The starting design is a nanobody modelled against a mostly helical surface of a predicted periplasmic protein from Shewanella, which it touches with all three CDR loops and part of its framework.

Target sequence: MSHVGSVVVNNNKLDKQKSQRYFNNQQVERDINHLELQRKKVIKKRDNQLNALKNRGRWASNNLAGATWQQSLAQEMQAITQQADTLVSTIDRQIAQLKTEFR

Starting design: QVQLVESGGGLVRPGGSLRLSCAASGSSISLLIAGWYRQAPGKQRELVARIYDPSDIDYADSVKGRFTISRDNAKNAVYLQMNSLKPEDTAVYYCNALALLPPNLRYWGQGTQVTVSS

In silico complex, binder last:
């Protein structure tokens, strides 16, 4: 079992070496796979929320008149989509960073 | 920003128990992959346990059946219940987590000493 001593290097190679010391490729792959599953869950939650709003909108359109209901519904759907897009973008960035940890 | 603070370490006799706690702060910690690593003097840091969700947990072979990792999302905390402790469990125990918030991908605590000795 070798002990890797600390060597100060002014670049990103030192940070990558430290990560590779503590996390093997199997752990990195499991981390990536878990983030991929979370990504799918975010998308599924978005779709479920949007479908629920679309069903509510059909009820409101049938029983109430006016652009105010349609504007409120559209704003709520946009907020749901923007929240999901932000989470997906964050997850994708983290996956890209994890992929740099492979040896 | 995510900050990890470990607690619960100490001195215990062989066969005893300790519960380690790791408090995590930050608005997006609900997607953290969390775990415990340990490092004994003169040895490399090694995995003890990682939790992805309550049904997806990875344990080192040397601790299976004796240690249990868990999370409390309401408290943003990760725990390690250590039972049937042995002298070879003596080490500094480190909390580790992945967070969804930049700028850092992986976070480490400063460690808590566990000593199993007569």
């Amino acid at each position: 079992m070798s002990h890797v001593g600390s060597v100060v290097v002014n670049n990103n190679k030192l940070d990558k070496q430290k990560s590779q010391r503590y996390f093997n490729n199997q752990q990195v792959e499991r981390d990536i796979n878990h983030l991929e599953l979370q990504r799918k869950k975010v998308i599924k939650k978005r779709d479920n929320q949007l479908n629920a709003l679309k069903n509510r909108g059909r009820w409101a359109s049938n029983n109430l008149a006016g652009a105010t209901w349609q504007q409120s519904l559209a704003q709520e759907m946009q907020a749901i989509t923007q929240q999901a897009d932000t989470l997906v973008s964050t997850i994708d960035r983290q996956i890209a960073q994890l992929k740099t940890e492979f040896r | 920003q995510v900050q990890l603070v470990e607690s619960g370490g100490g001195l215990v006799r062989p066969g005893g128990s300790l519960r380690l706690s790791c408090a995590a702060s930050g608005s997006s910690i609900s997607l953290l992959i969390a775990g415990w690593y340990r490092q004994a003097p003169g040895k490399q840091r090694e995995l003890v346990a990682r939790i992805y969700d309550p049904s997806d947990i990875d344990y080192a072979d040397s601790v299976k059946g004796r240690f249990t990792i868990s999370r409390d999302n309401a408290k943003n905390a990760v725990y390690l219940q250590m039972n049937s402790l042995k002298p070879e469990d003596t080490a500094v125990y480190y909390c580790n987590a992945l967070a969804l918030l930049p700028p850092n991908l992986r976070y480490w605590g400063q460690g808590t000493q566990v000593t199993v000795s007569s």

All structures and binding effects here are computed rather than measured. Residues are numbered sequentially along each chain, not by an antibody scheme, and every mutation is in the binder.

The binder's R50, Y52 and R106 converge on target D31, while its D56 and D58 form salt bridges with target R30. Binder Y37, N96, R106 and W108 surround target F23, and binder L105 lies against target Q94, Q97 and L98.

Problem: Would L101Y help or hurt the predicted interaction with the target?

Solution: Neither, really. This CDR3 leucine only grazes target Q94, and tyrosine finds no lasting contact, so there seems little to gain or lose. L101 stays.

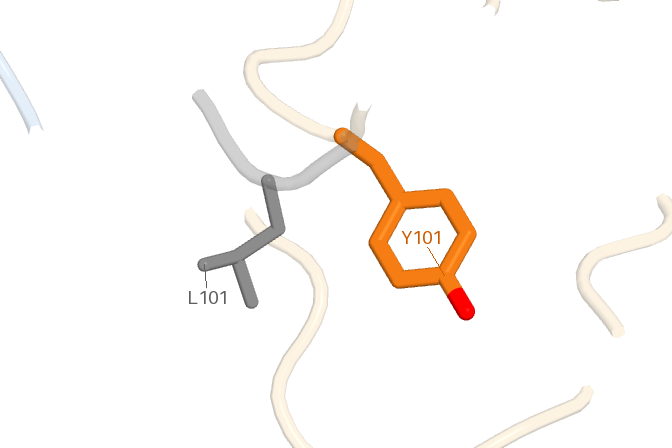
L101Y, with the old side chain gray and the new one orange; target residues, blue in other close-ups, are too distant to be drawn. In every panel, a dashed line is a polar contact in that particular model; some don't hold up in repeat predictions, and the text doesn't count them.

Problem: Determine whether predicted binding rises after P103D and N104E.

Solution: Yes, it rises, and both CDR3 mutations are carried forward. Position 103 loses a faint contact with target Q97, and position 104 gains one with target Q94, which hardly explains the result. Elsewhere, binder L32 settles against target H34, L35 and Q38, while binder L100 leaves target T90. The benefit may be indirect, and neither mutation can be credited alone.

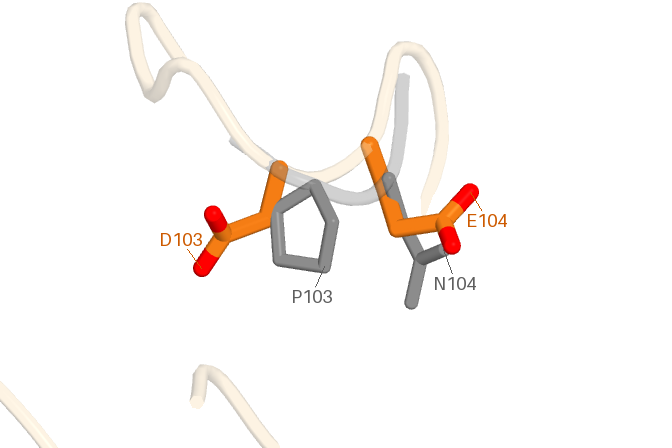
P103D and N104E, with no target residue near enough to be drawn.

Problem: In predicted binding, is the variant with Y52Q and D58G an improvement or a regression over the best design so far?

Solution: A large regression, with no reliable placement on the target. In CDR2, Y52 lay against target R30, D31 and H34 and hydrogen-bonded to D31, while D58 paired with R30. Removing both ring and charge probably strips away an anchor.

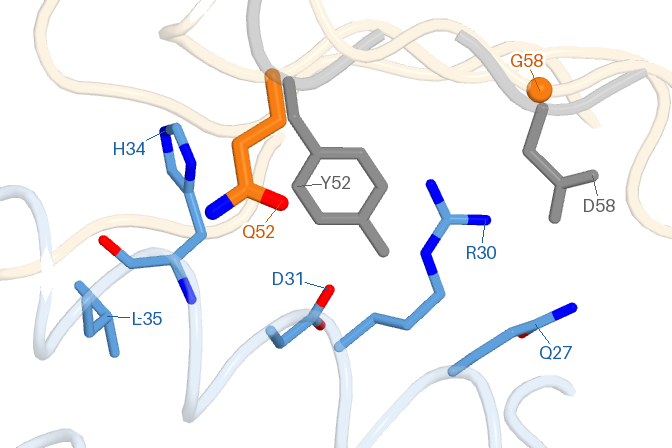
Y52Q and D58G laid onto the earlier pose, near target R30, D31 and H34.

Problem: Does R106Y strengthen the binder's modelled hold on the target?

Solution: Yes, predicted binding strengthens, and Y106 joins the best design so far. The CDR3 arginine touched target F23 and formed salt bridges with target D31 and E101. Tyrosine keeps F23, hydrogen-bonds to D31 and adds target L98 and F102, suggesting that this hydrophobic patch suits a ring better than a charge. Binder L105 also reaches target F102, and binder W108 gains a hydrogen bond to target S19.

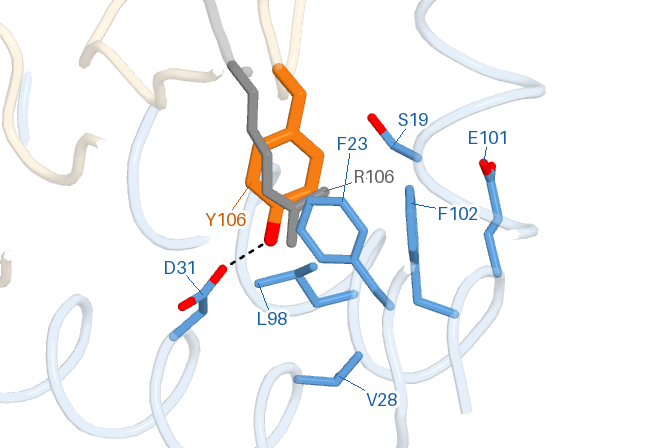
R106Y among target F23, D31, L98, E101 and F102.

Problem: Would Y106W help or hurt the predicted interaction?

Solution: It hurts, so Y106 stays. Tryptophan rests against target F23 and D31 but loses the hydrogen bond and the contacts with target L98 and F102. Its double ring may be too bulky to sit as tyrosine does.

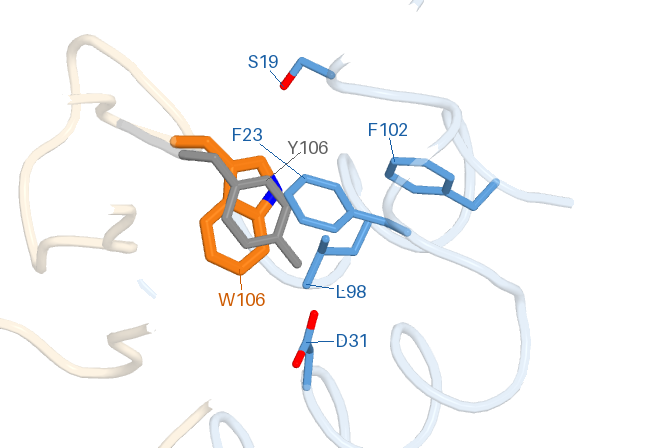
Y106W beside target F23, D31, L98 and F102.

Problem: Determine whether computed binding rises after L32Q.

Solution: No, it stays flat, and L32 is retained. The CDR1 leucine's packing against target H34, L35 and Q38 gives way to a backbone hydrogen bond with H34. A hydrophobic side chain appears optional here.

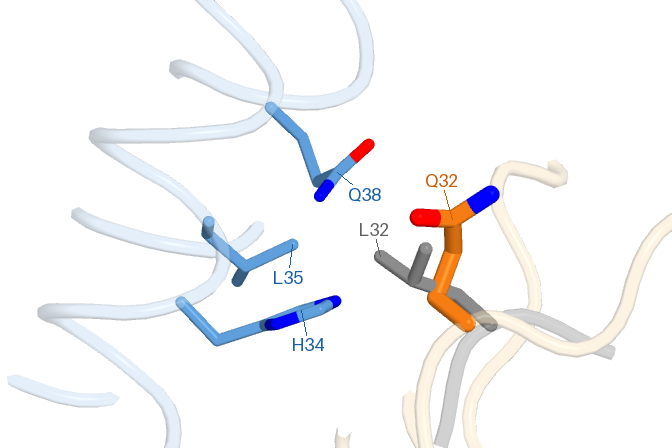
L32Q beside target H34, L35 and Q38.

Problem: In predicted binding, is the L105D variant an improvement or a regression?

Solution: A regression. The CDR3 leucine covered target Q94, Q97, L98 and F102, whereas aspartate only hydrogen-bonds to Q97. Binder W108 also loses target F23. A short, charged side chain is probably a poor partner for the target's leucine and phenylalanine.

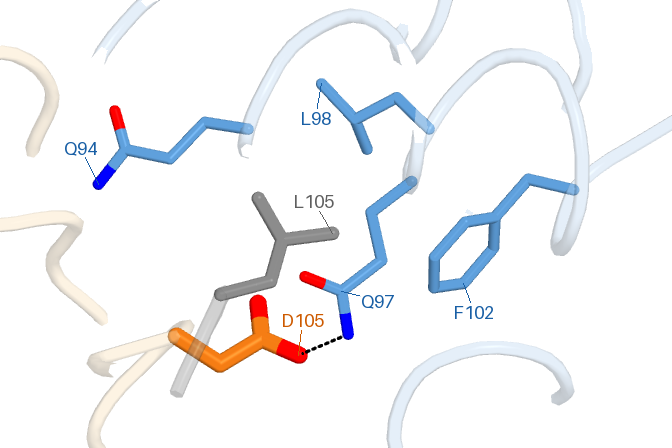
L105D facing target Q94, Q97, L98 and F102.

Problem: Do Y52L, L101F and L105I together strengthen the modelled hold?

Solution: No, predicted binding gets far weaker. L52 keeps target R30 but gives up D31 and H34. F101 gains a backbone hydrogen bond to target Q94, and I105 retains leucine's partners except target F102. The losses at 52 and 105 are plausible causes, though this variant cannot separate them.

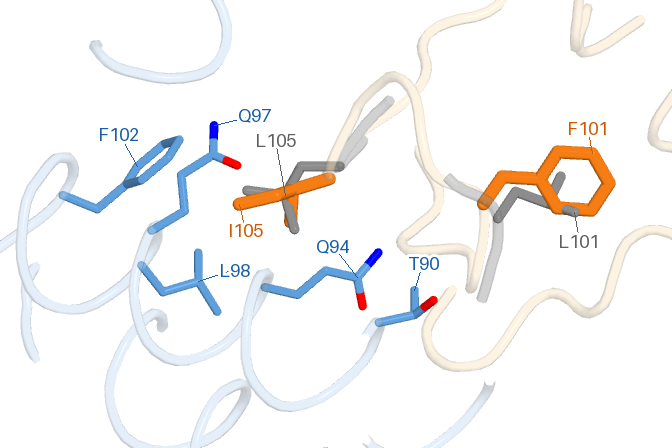
L105I and L101F near target T90, Q94, Q97, L98 and F102.

Problem: Would Y106F help or hurt the computed interaction?

Solution: Neither, really, and tyrosine is kept. Phenylalanine lacks the hydroxyl that bonds to target D31 but still nestles against target F23, L98 and F102. The ring therefore seems to supply most of this position's value.

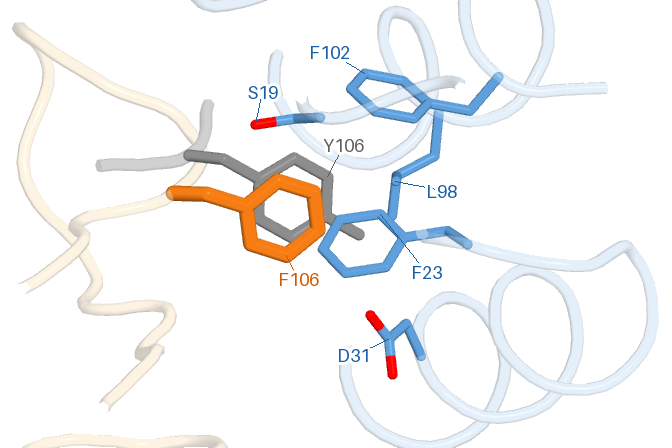
Y106F with target S19, F23, D31, L98 and F102.

Problem: Determine whether predicted binding rises after Y52S.

Solution: No, it falls. Serine touches and hydrogen-bonds to target H34 but loses tyrosine's contacts with target R30 and D31. New contacts from binder D56 to target H34 and binder L100 to target Q38 do not compensate. This lone mutation suggests that tyrosine's reach across the helix matters.

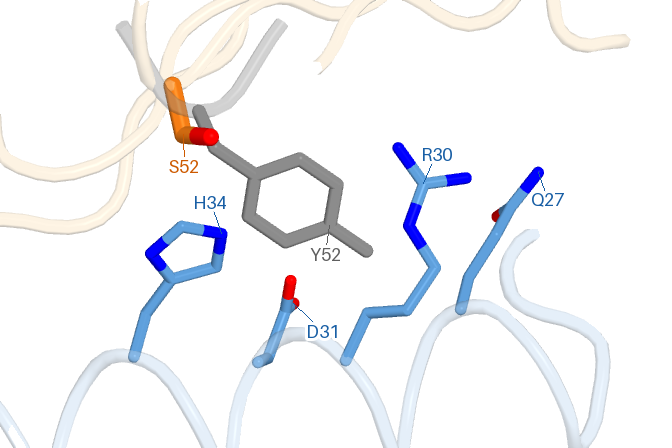
Y52S near target Q27, R30, D31 and H34.

Problem: In modelled binding, is the variant with L32Y and R50N an improvement or a regression?

Solution: A large regression, and its pose is too uncertain to read. Previously, binder L32 met target H34, L35 and Q38, while R50 in CDR2 touched target Q27 and formed a salt bridge with D31. Short, neutral asparagine cannot replace that bridge, although the bulkier Y32 may contribute too.

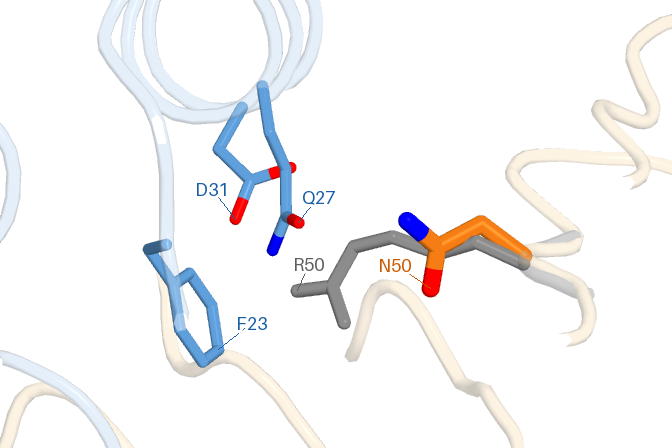
R50N laid onto the earlier pose, with target F23, Q27 and D31.

Problem: Does Y106N strengthen the binder's predicted grip?

Solution: No, modelled binding gets weaker. Asparagine merely brushes target Q94, abandoning F23, D31, L98 and F102. The binder shifts, and its P102 and D103 make backbone hydrogen bonds to target T90 and R93, respectively. A small polar group apparently cannot fill the ring's place.

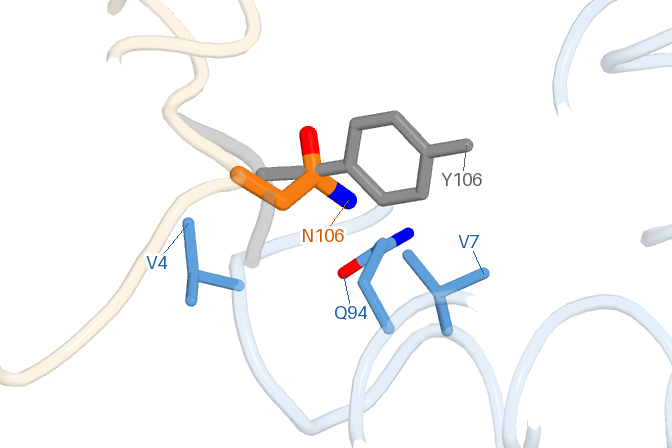
Y106N, with the old binder laid onto the new pose and target V4, V7 and Q94 drawn.

Problem: Would L105E help or hurt the predicted interaction?

Solution: It hurts greatly. Glutamate leaves target Q94, Q97, L98 and F102 for a glancing contact with target N12, and binder Y106 loses target F102 as well. As with aspartate, the cost of burying a charge against hydrophobic residues is a likely reason.

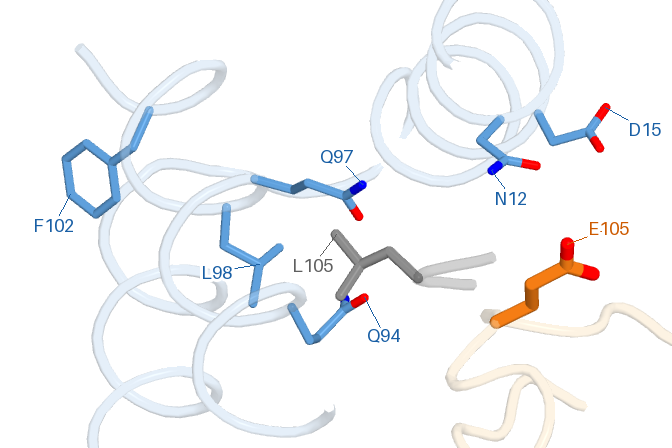
L105E with target N12, Q94, Q97, L98 and F102.

Problem: Determine whether computed binding rises after Y52R, L100F and Y106F.

Solution: No, it falls sharply. R52 keeps tyrosine's packing partners and forms a salt bridge with target D31, but brings a positive charge close to target R30. In CDR3, F100 touches target L87 and I91 as leucine did, and F106 keeps its packing without the bond to D31. Binder L32 and Y37 also lose contacts. Since Y106F alone is neutral, repulsion at 52 is a reasonable suspect, though L100F is not ruled out.

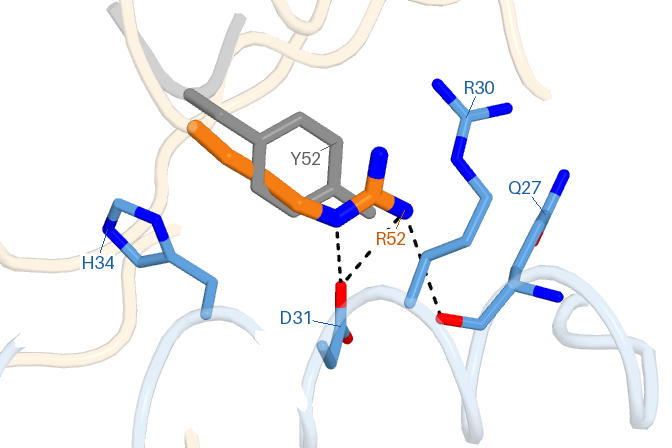
Y52R beside target Q27, R30, D31 and H34.

Problem: In predicted binding, is the variant with L32Q, Y52I and L98D an improvement or a regression over the best design so far?

Solution: A large regression, with no dependable pose. L32Q is tolerated alone, which points toward the other mutations. Isoleucine cannot make Y52's hydrogen bond to target D31, and aspartate puts a charge where the binder's L98, in CDR3, rested on hydrophobic target L35.

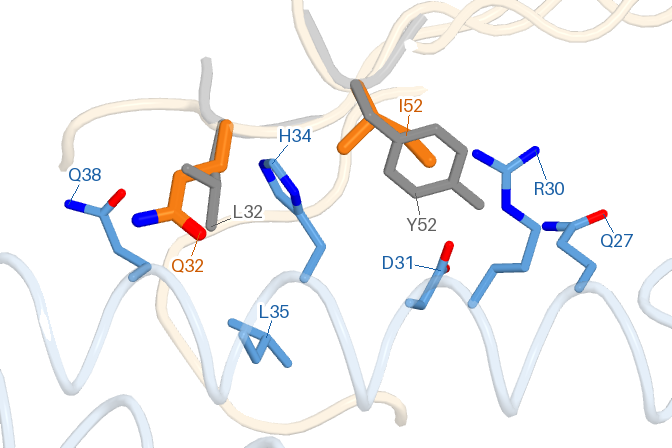
Y52I and L32Q laid onto the earlier pose, near target R30, D31, H34, L35 and Q38.

Problem: Do L32I, Y52W and N96R strengthen the modelled hold?

Solution: No, predicted binding gets much weaker. I32 keeps only target Q38, while W52 still meets target R30 and H34 and hydrogen-bonds to D31. In CDR3, R96 trades asparagine's packing against target F23 for a slight touch on D31, and framework residue Y37 loses target F23 and Q27. Disruption around F23 may matter, but no mutation is isolated.

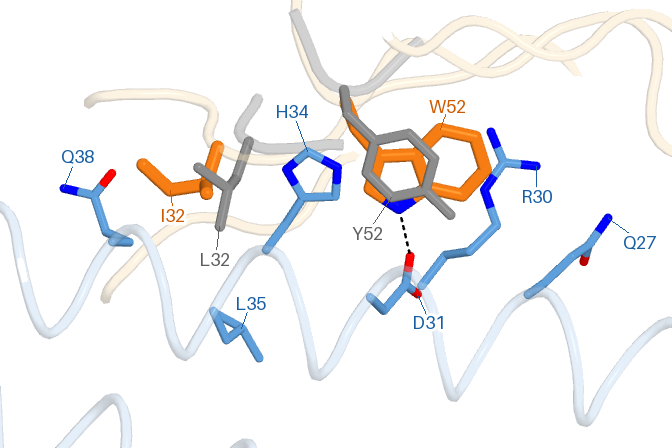
Y52W and L32I near target R30, D31, H34, L35 and Q38.

Problem: Would D56N, N96F and L105P help or hurt the predicted interaction?

Solution: They help, and all three are kept. In CDR2, N56 replaces the salt bridge to target R30 with a hydrogen bond. F96 meets target F23 as asparagine did, now with an aromatic ring, and P105 releases target Q97 but keeps Q94, L98 and F102. Binder E104 and Y106 gain packing against target N12 and D31, respectively. Aromatic contact and a stiffer CDR3 could both contribute, but the credit belongs to the combination.

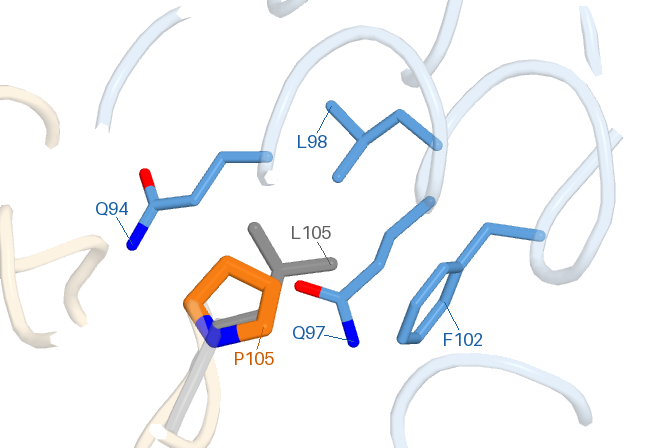
L105P facing target Q94, Q97, L98 and F102.

The best design overall carries D56N, N96F, P103D, N104E, L105P and R106Y. It is predicted to bind far better than the start, and its interface is modelled with confidence.

Final design: QVQLVESGGGLVRPGGSLRLSCAASGSSISLLIAGWYRQAPGKQRELVARIYDPSNIDYADSVKGRFTISRDNAKNAVYLQMNSLKPEDTAVYYCFALALLPDEPYYWGQGTQVTVSS

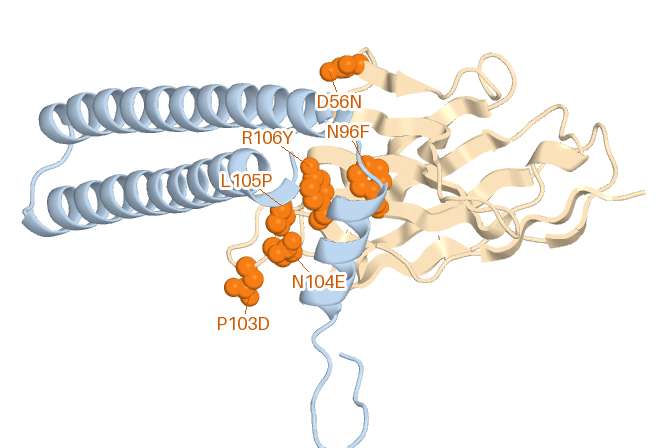
The final complex, with the target pale blue, the binder pale orange and side chains that differ from the start as orange spheres.

The predictions favor a binder that covers two neighboring areas of the target. At the hydrophobic patch of target F23, L98 and F102, they favor tyrosine or phenylalanine at binder position 106 over arginine, asparagine or tryptophan. Position 105 suits a nonpolar residue, either leucine or, alongside F96 and N56, proline. Acidic side chains there are best avoided.

At the polar stretch of target R30, D31 and H34, the predictions favor keeping binder Y52, flanked by positive R50 for target D31 and negative D58 for target R30. The evidence for those two charges comes only from combined mutations. Binder positions 32 and 101 each tolerate the one mutation tried alone, but replacing Y52 is best avoided: every variant that does so, alone or in combination, is predicted to bind worse.